Designing a minibinder against a DUF7684 family protein

The target is a DUF7684 family protein from Brevundimonas sp., and the sequence used here may be just one domain of it. Its binding site takes in the N-terminal segment, a strand and the helix that follows it, a histidine-rich loop, and the acidic C-terminal tail.

Target sequence: MTLEVVFPLPVSYVHLTAGEKPVGTLPAAPFIAVIVGARSVEANWQSAVSHWLVENRCLYACSWGVDAEAWHDSIDWANLEADGFNVTEASHVMTTCHDEESLDEVFWFAGHATHHGVITLEHVLIVDISPEAREADMLSRYAQAQTLEDED

The binder has 71 residues and meets this site mainly through its first and third helices.

Starting binder: MLELKDLSLNSYLFKTIEGLEEYIAFMEARRNGRTSITEEEFEEFKKTKYFKRLVRYYIKYHPEHFEFLFQ

Modelled complex:
Amino acid sequence: MTLEVVFPLPVSYVHLTAGEKPVGTLPAAPFIAVIVGARSVEANWQSAVSHWLVENRCLYACSWGVDAEAWHDSIDWANLEADGFNVTEASHVMTTCHDEESLDEVFWFAGHATHHGVITLEHVLIVDISPEAREADMLSRYAQAQTLEDED
Amino acid sequence: MLELKDLSLNSYLFKTIEGLEEYIAFMEARRNGRTSITEEEFEEFKKTKYFKRLVRYYIKYHPEHFEFLFQ
């Protein structure tokens, strides 16, 4: 008898235009965000997006692309501020910065390796920070990425 | 038989690579709705590229949780 491979998590998509109030349908359950940065954004807007995600039950954020480290730090800060600097194990938002990986590798990571220590995460949200929405492309890439094998 | 525990990655320091491997197997079993795995299942899972990839990613992205990295 062998342990079966875990199926990848379901995914949804939101496109955000830099500088505009974040809007979109977010998962009802706690979720993993993959933040895809196509270009630099203003710090105040980045903070607003980060608070929006954390306050709407994002518990794991994977940042990739332009300003990935700044997105990582912004989510960490938003987590502290949302909890009044009293973060618990249940409210802790896990963060990873993916500077050295392709987007496909980040999508695999999000679908397979993003476990929260206390809360079971059931959904991936692609947060696309880009000039134009590209939902079909991003969802297709996420699905294809789940079958990536490690060449190492 | 490995018995699954309620563990928190953020509050747990792993002292050995085998401790991390047990934790990862637990997390994968929990994601599959399981509360236990046999030693045979664990040994077979550890041989997979998938498991080895998970171990590498956990160490890469959560180094603060691994005491053996600081020796």
């Amino acid at each position: 008898m062998t342990l079966e491979v875990v199926f990848p998590l379901p995914v949804s998509y939101v496109h955000l235009t830099a500088g505009e109030k974040p809007v979109g349908t977010l998962p009802a359950a706690p979720f993993i965000a993959v933040i895809v940065g196509a270009r630099s954004v203003e710090a105040n807007w980045q903070s607003a997006v980060s608070h929006w995600l954390v306050e709407n039950r994002c518990l794991y954020a994977c940042s990739w692309g332009v300003d990935a480290e700044a997105w990582h730090d912004s989510i960490d800060w938003a987590n502290l501020e949302a909890d009044g600097f009293n973060v618990t194990e249940a409210s802790h938002v896990m963060t990873t910065c993916h500077d050295e990986e392709s987007l496909d590798e980040v999508f695999w990571f999000a679908g397979h390796a993003t476990h929260h220590g206390v809360i079971t995460l059931e959904h991936v949200l692609i947060v696309d920070i880009s000039p134009e929405a590209r939902e079909a492309d991003m969802l297709s890439r996420y699905a294809q990425a789940q079958t990536l094998e490690d060449e190492d | 038989m490995l018995e699954l525990k309620d563990l928190s990655l953020n509050s747990y320091l792993f002292k050995t690579i085998e401790g991390l491997e047990e934790y990862i197997a637990f997390m994968e079993a929990r994601r599959n709705g399981r509360t236990s795995i046999t030693e045979e299942e664990f040994e077979e899972f550890k041989k997979t590229k998938y498991f080895k990839r998970l171990v590498r990613y956990y160490i890469k992205y959560h180094p603060e949780h691994f005491e053996f990295l600081f020796q």

All structures and outcomes below are computed predictions, and none has been tested by experiment. Each step edits the current lead, initially the starting binder, and is compared with it.

1. The binder's N32, in helix 1, only grazes the target's E4, V5 and V6. Does N32→S bring a predicted gain, a loss or no change? Probably a loss. The variant cannot be placed on the target with confidence, and such faint original contacts do not explain why. Serine is less comfortable in helices, which might contribute. The edit is dropped.

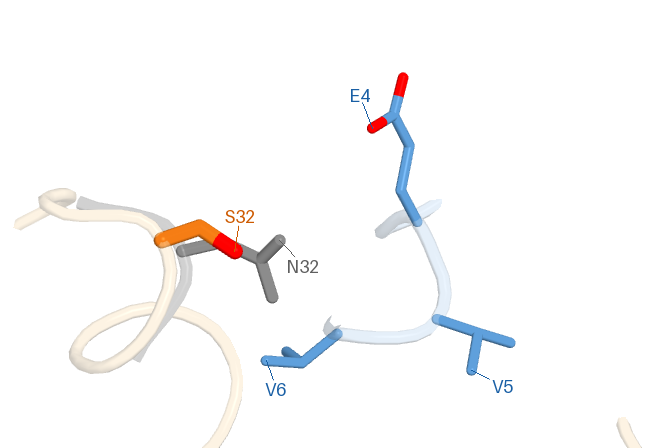
N32→S beside the target's E4, V5 and V6, with the old side chain in gray, the new one in orange and target residues in blue. Each close-up shows one of several predicted models, with close polar atoms joined by dashes; some don't hold up in repeat predictions, and the text doesn't count them.

2. The binder's A29, also in helix 1, has no steady contact with the target. Is A29→L harmful or helpful to predicted binding? Helpful, apparently. Leucine rests against the target's L3, and new hydrogen bonds run from the binder's Y12 to the backbone of target G117 and from the binder's R30 to the backbone of G117 and I119. The larger nonpolar side chain likely reaches a surface that alanine cannot, helping to seat the helix. This variant becomes the current lead.

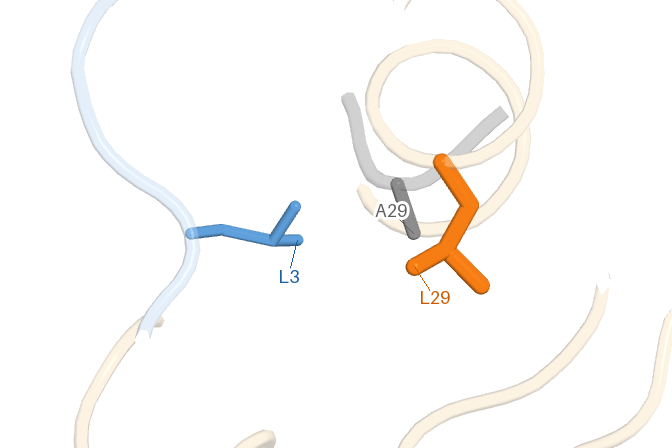
A29→L with the target's L3.

3. In helix 2, the binder's E41 lies against the target's M1. Would you expect E41→Q to loosen the binder's hold? No, the predicted hold is about the same. Glutamine only brushes M1, and the binder's Y12 loses touch with target G117. Neither those contacts nor the negative charge seems to matter much. The current lead keeps E41.

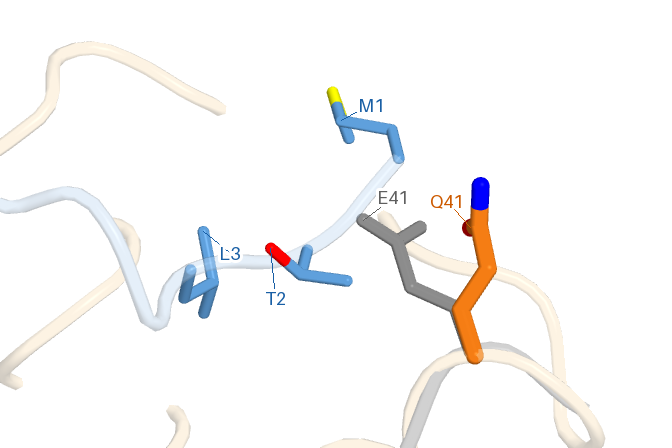
E41→Q near the target's M1, T2 and L3.

4. The binder's Y12, in a loop, sits against the target's G117 and hydrogen bonds to its backbone. How does Y12→N look for binding? Poor; predicted binding deteriorates sharply. Asparagine finds no lasting partner. Although the binder's R34 picks up target L3, its L29 leaves L3, its R30 loses the bond to I119, and its R31 slips off H115. Since step 3 gives up the G117 contact at no clear cost, the tyrosine ring may matter more for supporting the position of helix 1. Y12 stays.

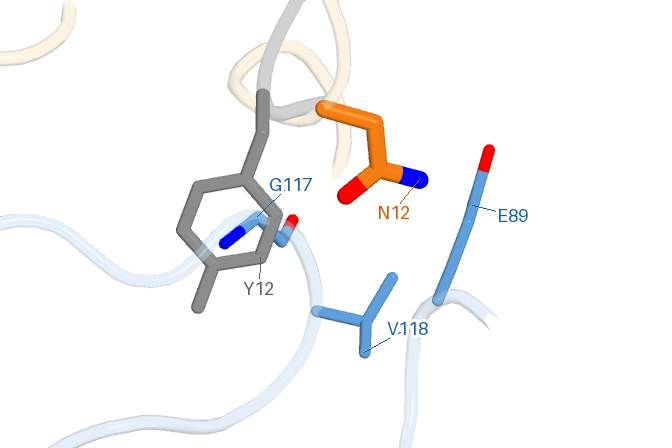
Y12→N with the target's E89, G117 and V118, the old binder being overlaid on the new pose.

5. The binder's K60, in helix 3, forms a salt bridge with the target's E101. Gain, loss or no change from K60→M? A large predicted loss. No reliable bound arrangement emerges. Methionine has roughly the reach of lysine but no charge, which suggests that this acidic spot needs a positive partner. The current lead retains its lysine.

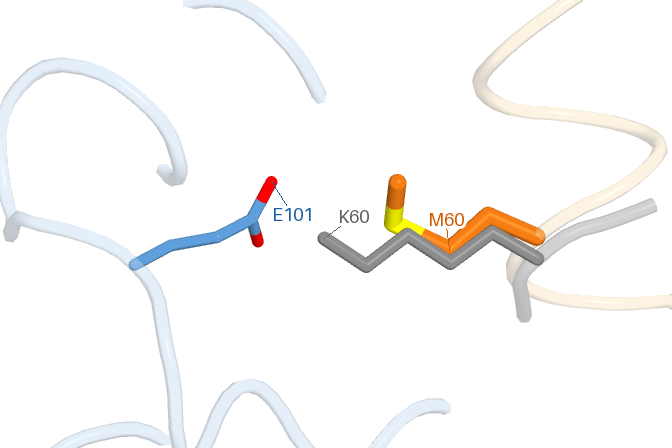
K60→M opposite the target's E101.

6. Earlier in helix 3, the binder's R56 makes salt bridges to D150 and D152 in the target's tail. Is R56→K harmful or helpful? Harmful, the prediction says. Lysine keeps the same salt bridges, so the contacts alone do not account for the decline. Arginine's broad, flat guanidinium group may simply grip carboxylates better than lysine's amine does. The edit is not kept.

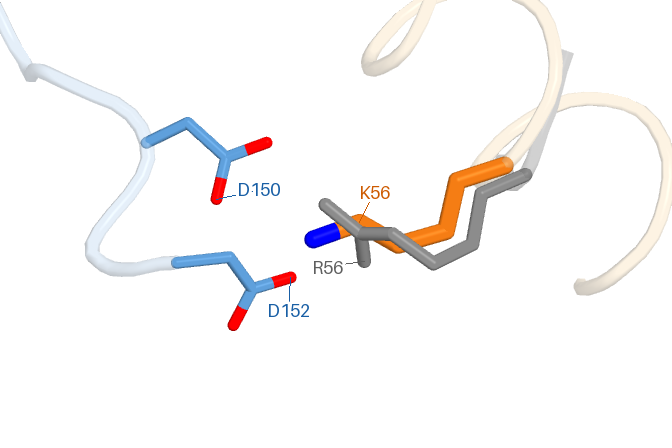
R56→K with the target's D150 and D152.

7. The binder's R31, in helix 1, lies against the target's L9 and H115 and hydrogen bonds to the backbone of H112, T114 and L121, while its R56 pairs with target D150 and D152. Would you expect R31→T and R56→Y together to loosen the hold? Yes, it is predicted to loosen greatly. The model no longer settles on a trustworthy complex. Threonine is probably too short to reach those backbone atoms and tyrosine cannot form salt bridges, but the blame cannot be divided between simultaneous edits. Both are discarded.

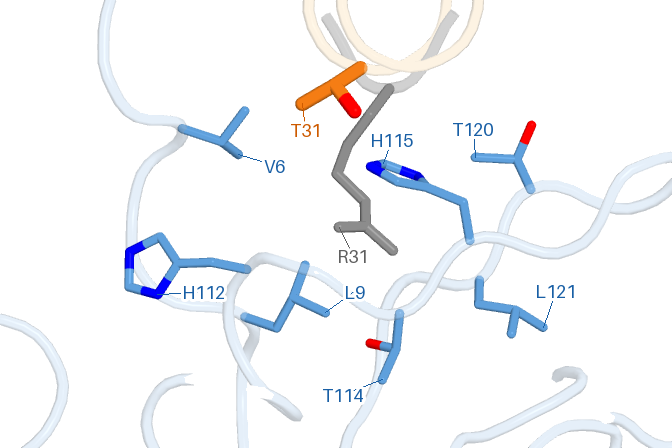
R31→T among the target's L9, H112, T114, H115 and L121, with the variant superimposed on the earlier design's pose.

8. The binder's Y57, in helix 3, rests on the target's W108 and F109 and hydrogen bonds to E105. How does Y57→K look for binding? Promising: predicted binding improves. Lysine forms salt bridges with target E101 and E105 while still touching F109. The binder's H62 gains contact with T96, though its L54 leaves W108 and its Y61 loses a hydrogen bond to H98. Lysine probably suits this mixed surface because its hydrocarbon stem can lie on the ring while its charged tip meets the acids. K57 joins L29 in the current lead.

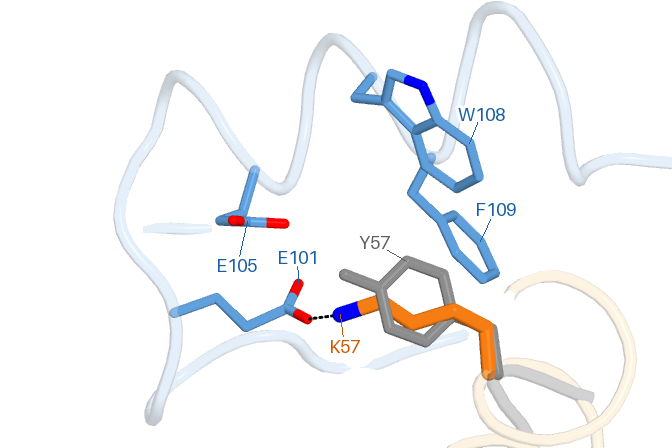
Y57→K with the target's E101, E105, W108 and F109.

9. Back in helix 1, the binder's N32 still barely reaches the target's E4, V5 and V6. Gain, loss or no change from N32→I? Essentially no predicted change. Isoleucine makes no steady contact with the target. Asparagine's light touch therefore seems dispensable, and the probable loss in step 1 is more likely something particular to serine. The current lead is unchanged.

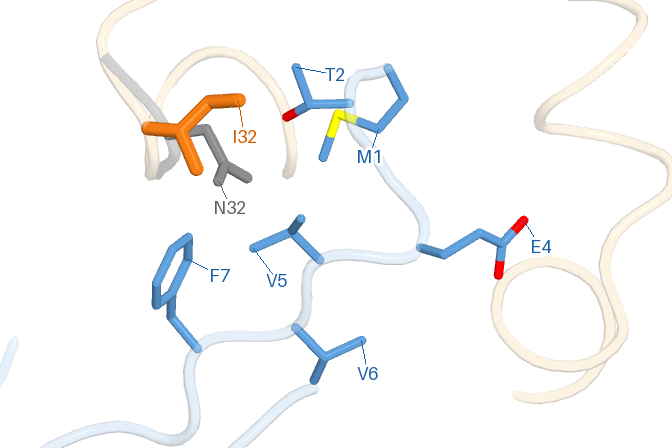
N32→I near the target's N-terminal residues, including E4, V5 and V6.

10. The binder's Y61, in helix 3, fits against the target's T96, C97, H98, E101 and F109, and hydrogen bonds to E101. Is Y61→L harmful or helpful? Very harmful to predicted binding, apparently. The variant's position on the target becomes uncertain. Leucine has neither the broad ring nor the hydroxyl, so a merely hydrophobic side chain seems insufficient at this partly polar patch. Y61 remains.

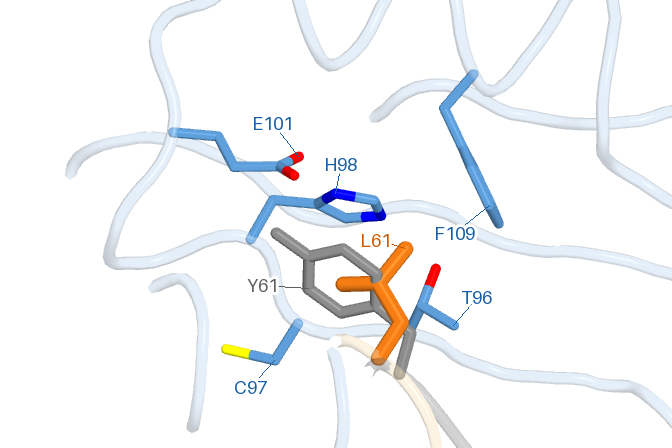
Y61→L with the target's T96, C97, H98, E101 and F109.

11. In helix 1, the binder's E28 hydrogen bonds to the target's H115. Would you expect E28→L to loosen the hold? No, the computed hold hardly changes. Leucine touches target L3 instead, and the binder's Y23 takes over the bond to H115 and leans against it. The binder's R31 gains a bond to the backbone of G111 but loses its contact with H115 and its bonds to H112 and L121. These exchanges appear to cancel out, and the edit is not carried forward.

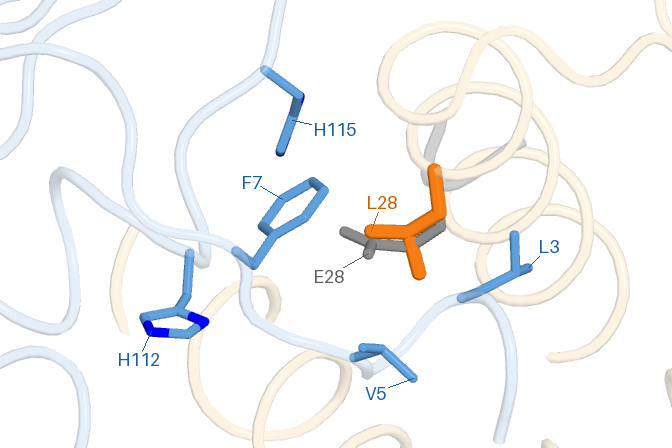
E28→L with the target's L3, V5, F7, H112 and H115.

12. The binder's F66 and F70, in its C-terminal loop, have no steady target contacts. How do F66→I and F70→N together look for binding? Promising, with an improvement predicted. Neither new residue engages the target, so contacts offer no explanation. An effect on the binder's own conformation is possible, and neither edit can be credited alone. Both enter the current lead.

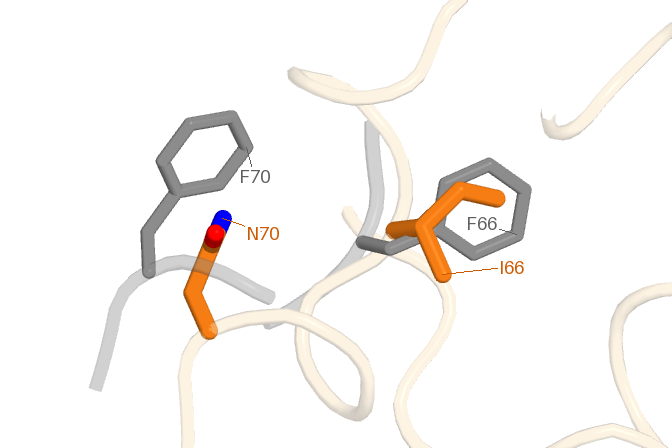
F66→I and F70→N, with no target residue near enough to be drawn.

13. In the current lead, the binder's R31 lies on the target's L9 and H115 and hydrogen bonds to the backbone of T114 and L121. Gain, loss or no change from R31→Y? A heavy predicted loss. Tyrosine touches target V6, F7, H115, T120 and L121 and keeps the bond to L121, but lacks the bond to T114. The binder's E28 gains contact with F7, while its L54 leaves H112. Extra packing does not seem to replace arginine's flexible reach and ability to donate hydrogen bonds in several directions. This fits step 7 too, and R31 stays.

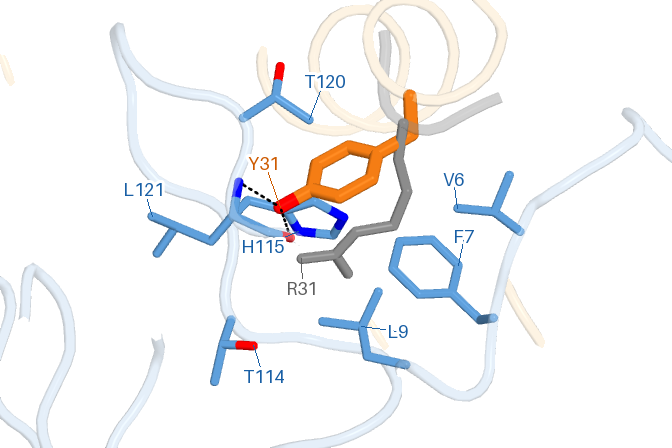
R31→Y with the target's V6, F7, L9, T114, H115, T120 and L121.

14. Next door, the binder's R30 hydrogen bonds to the backbone of the target's H116, G117 and I119, and both bonds to and rests on T120. Is R30→N harmful or helpful? Harmful, going by the prediction. Asparagine retains only the hydrogen bond to T120. The binder's N10 also loses its bond to target E89, and its H62 leaves T96. The shorter side chain probably cannot reach the loop's backbone, and the edit is set aside.

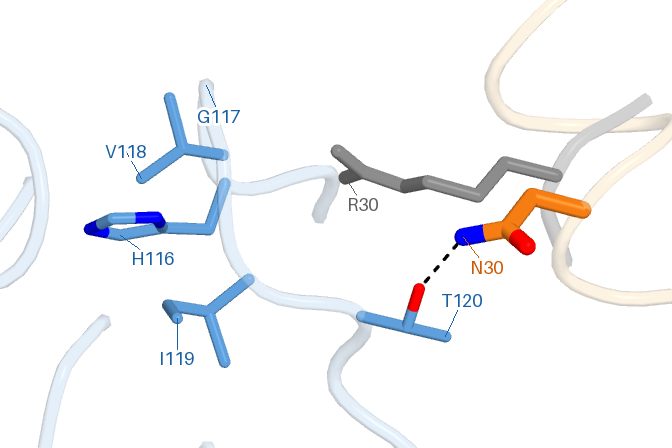
R30→N beside the target loop from H116 to T120.

15. The binder's R30 thus still ties helix 1 to the target's H116, G117, I119 and T120. Would you expect R30→T to loosen the hold? Yes, the modelled hold weakens greatly. Threonine has no stable target contact. The binder's E28 comes to rest on H115, but its N10 parts from E89 and its L29 from L3. Threonine's larger penalty than asparagine's plausibly reflects the loss of even the T120 bond, and perhaps its poor fit in a helix. The current lead keeps R30.

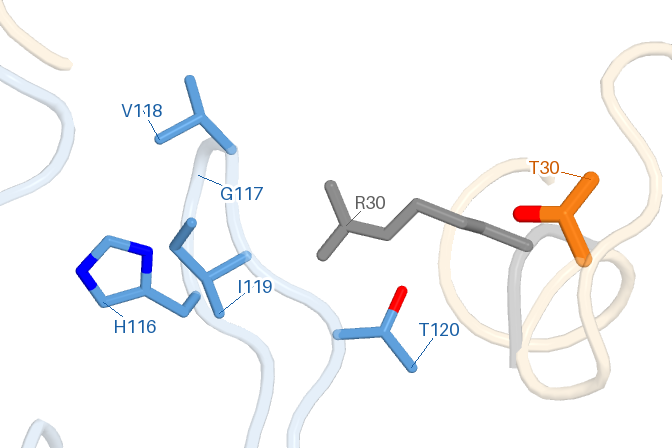
R30→T beside the target's H116, G117, V118, I119 and T120.

16. The binder's R53, in helix 3, forms salt bridges with the target's E105 and D150, lies against W108 and D150, and hydrogen bonds to the backbone of L148. How does R53→H look for binding? Poor; predicted binding falls steeply. Histidine keeps only the contact with W108. The binder's R56 also loses its salt bridge to D150, and its N10 leaves E89. Shorter and mostly uncharged, histidine probably cannot link the target's helix to its acidic tail as arginine does. The edit is rejected.

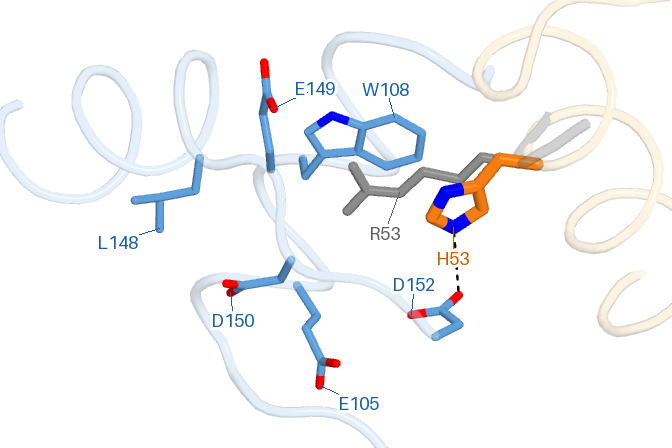
R53→H with the target's E105, W108, L148, D150 and D152.

The best design overall is the one from step 12, carrying A29→L, Y57→K, F66→I and F70→N. It is predicted to bind far better than the starting binder, and its interface is modelled with confidence.

Final binder: MLELKDLSLNSYLFKTIEGLEEYIAFMELRRNGRTSITEEEFEEFKKTKYFKRLVRKYIKYHPEHIEFLNQ

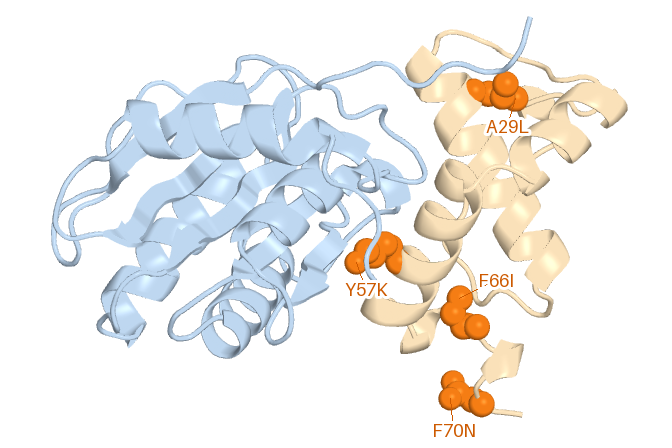
The whole final complex, with the target in pale blue, the binder in pale orange and the side chains that differ from the start as orange spheres.

Against this target, the predictions favor a binder with two main anchors. On helix 1, they favor arginine at binder positions 30 and 31, long enough to hydrogen bond to the target's backbone between T114 and L121, with leucine at binder position 29 to meet target L3. On helix 3, they favor positive charge facing the target's E101, E105 and acidic tail: arginine at binder positions 53 and 56, and lysine at 57 and 60. Binder position 61 does best with tyrosine, its ring against target T96, H98 and F109 and its hydroxyl available to E101. The binder's Y50 and L54 also lie against the target's helix around H112, though neither is tested here.

The predictions also favor keeping the binder's Y12 and the I66 and N70 pair, whose effects may be indirect. Binder positions 28, 32 and 41 tolerate the changes tried, apart from a probable penalty for serine at 32. What the predictions argue against is shortening the interface arginines, removing positive charge opposite the target's acids, or giving up the hydrogen bonding of binder R31 or Y61 for side chains that offer mainly packing.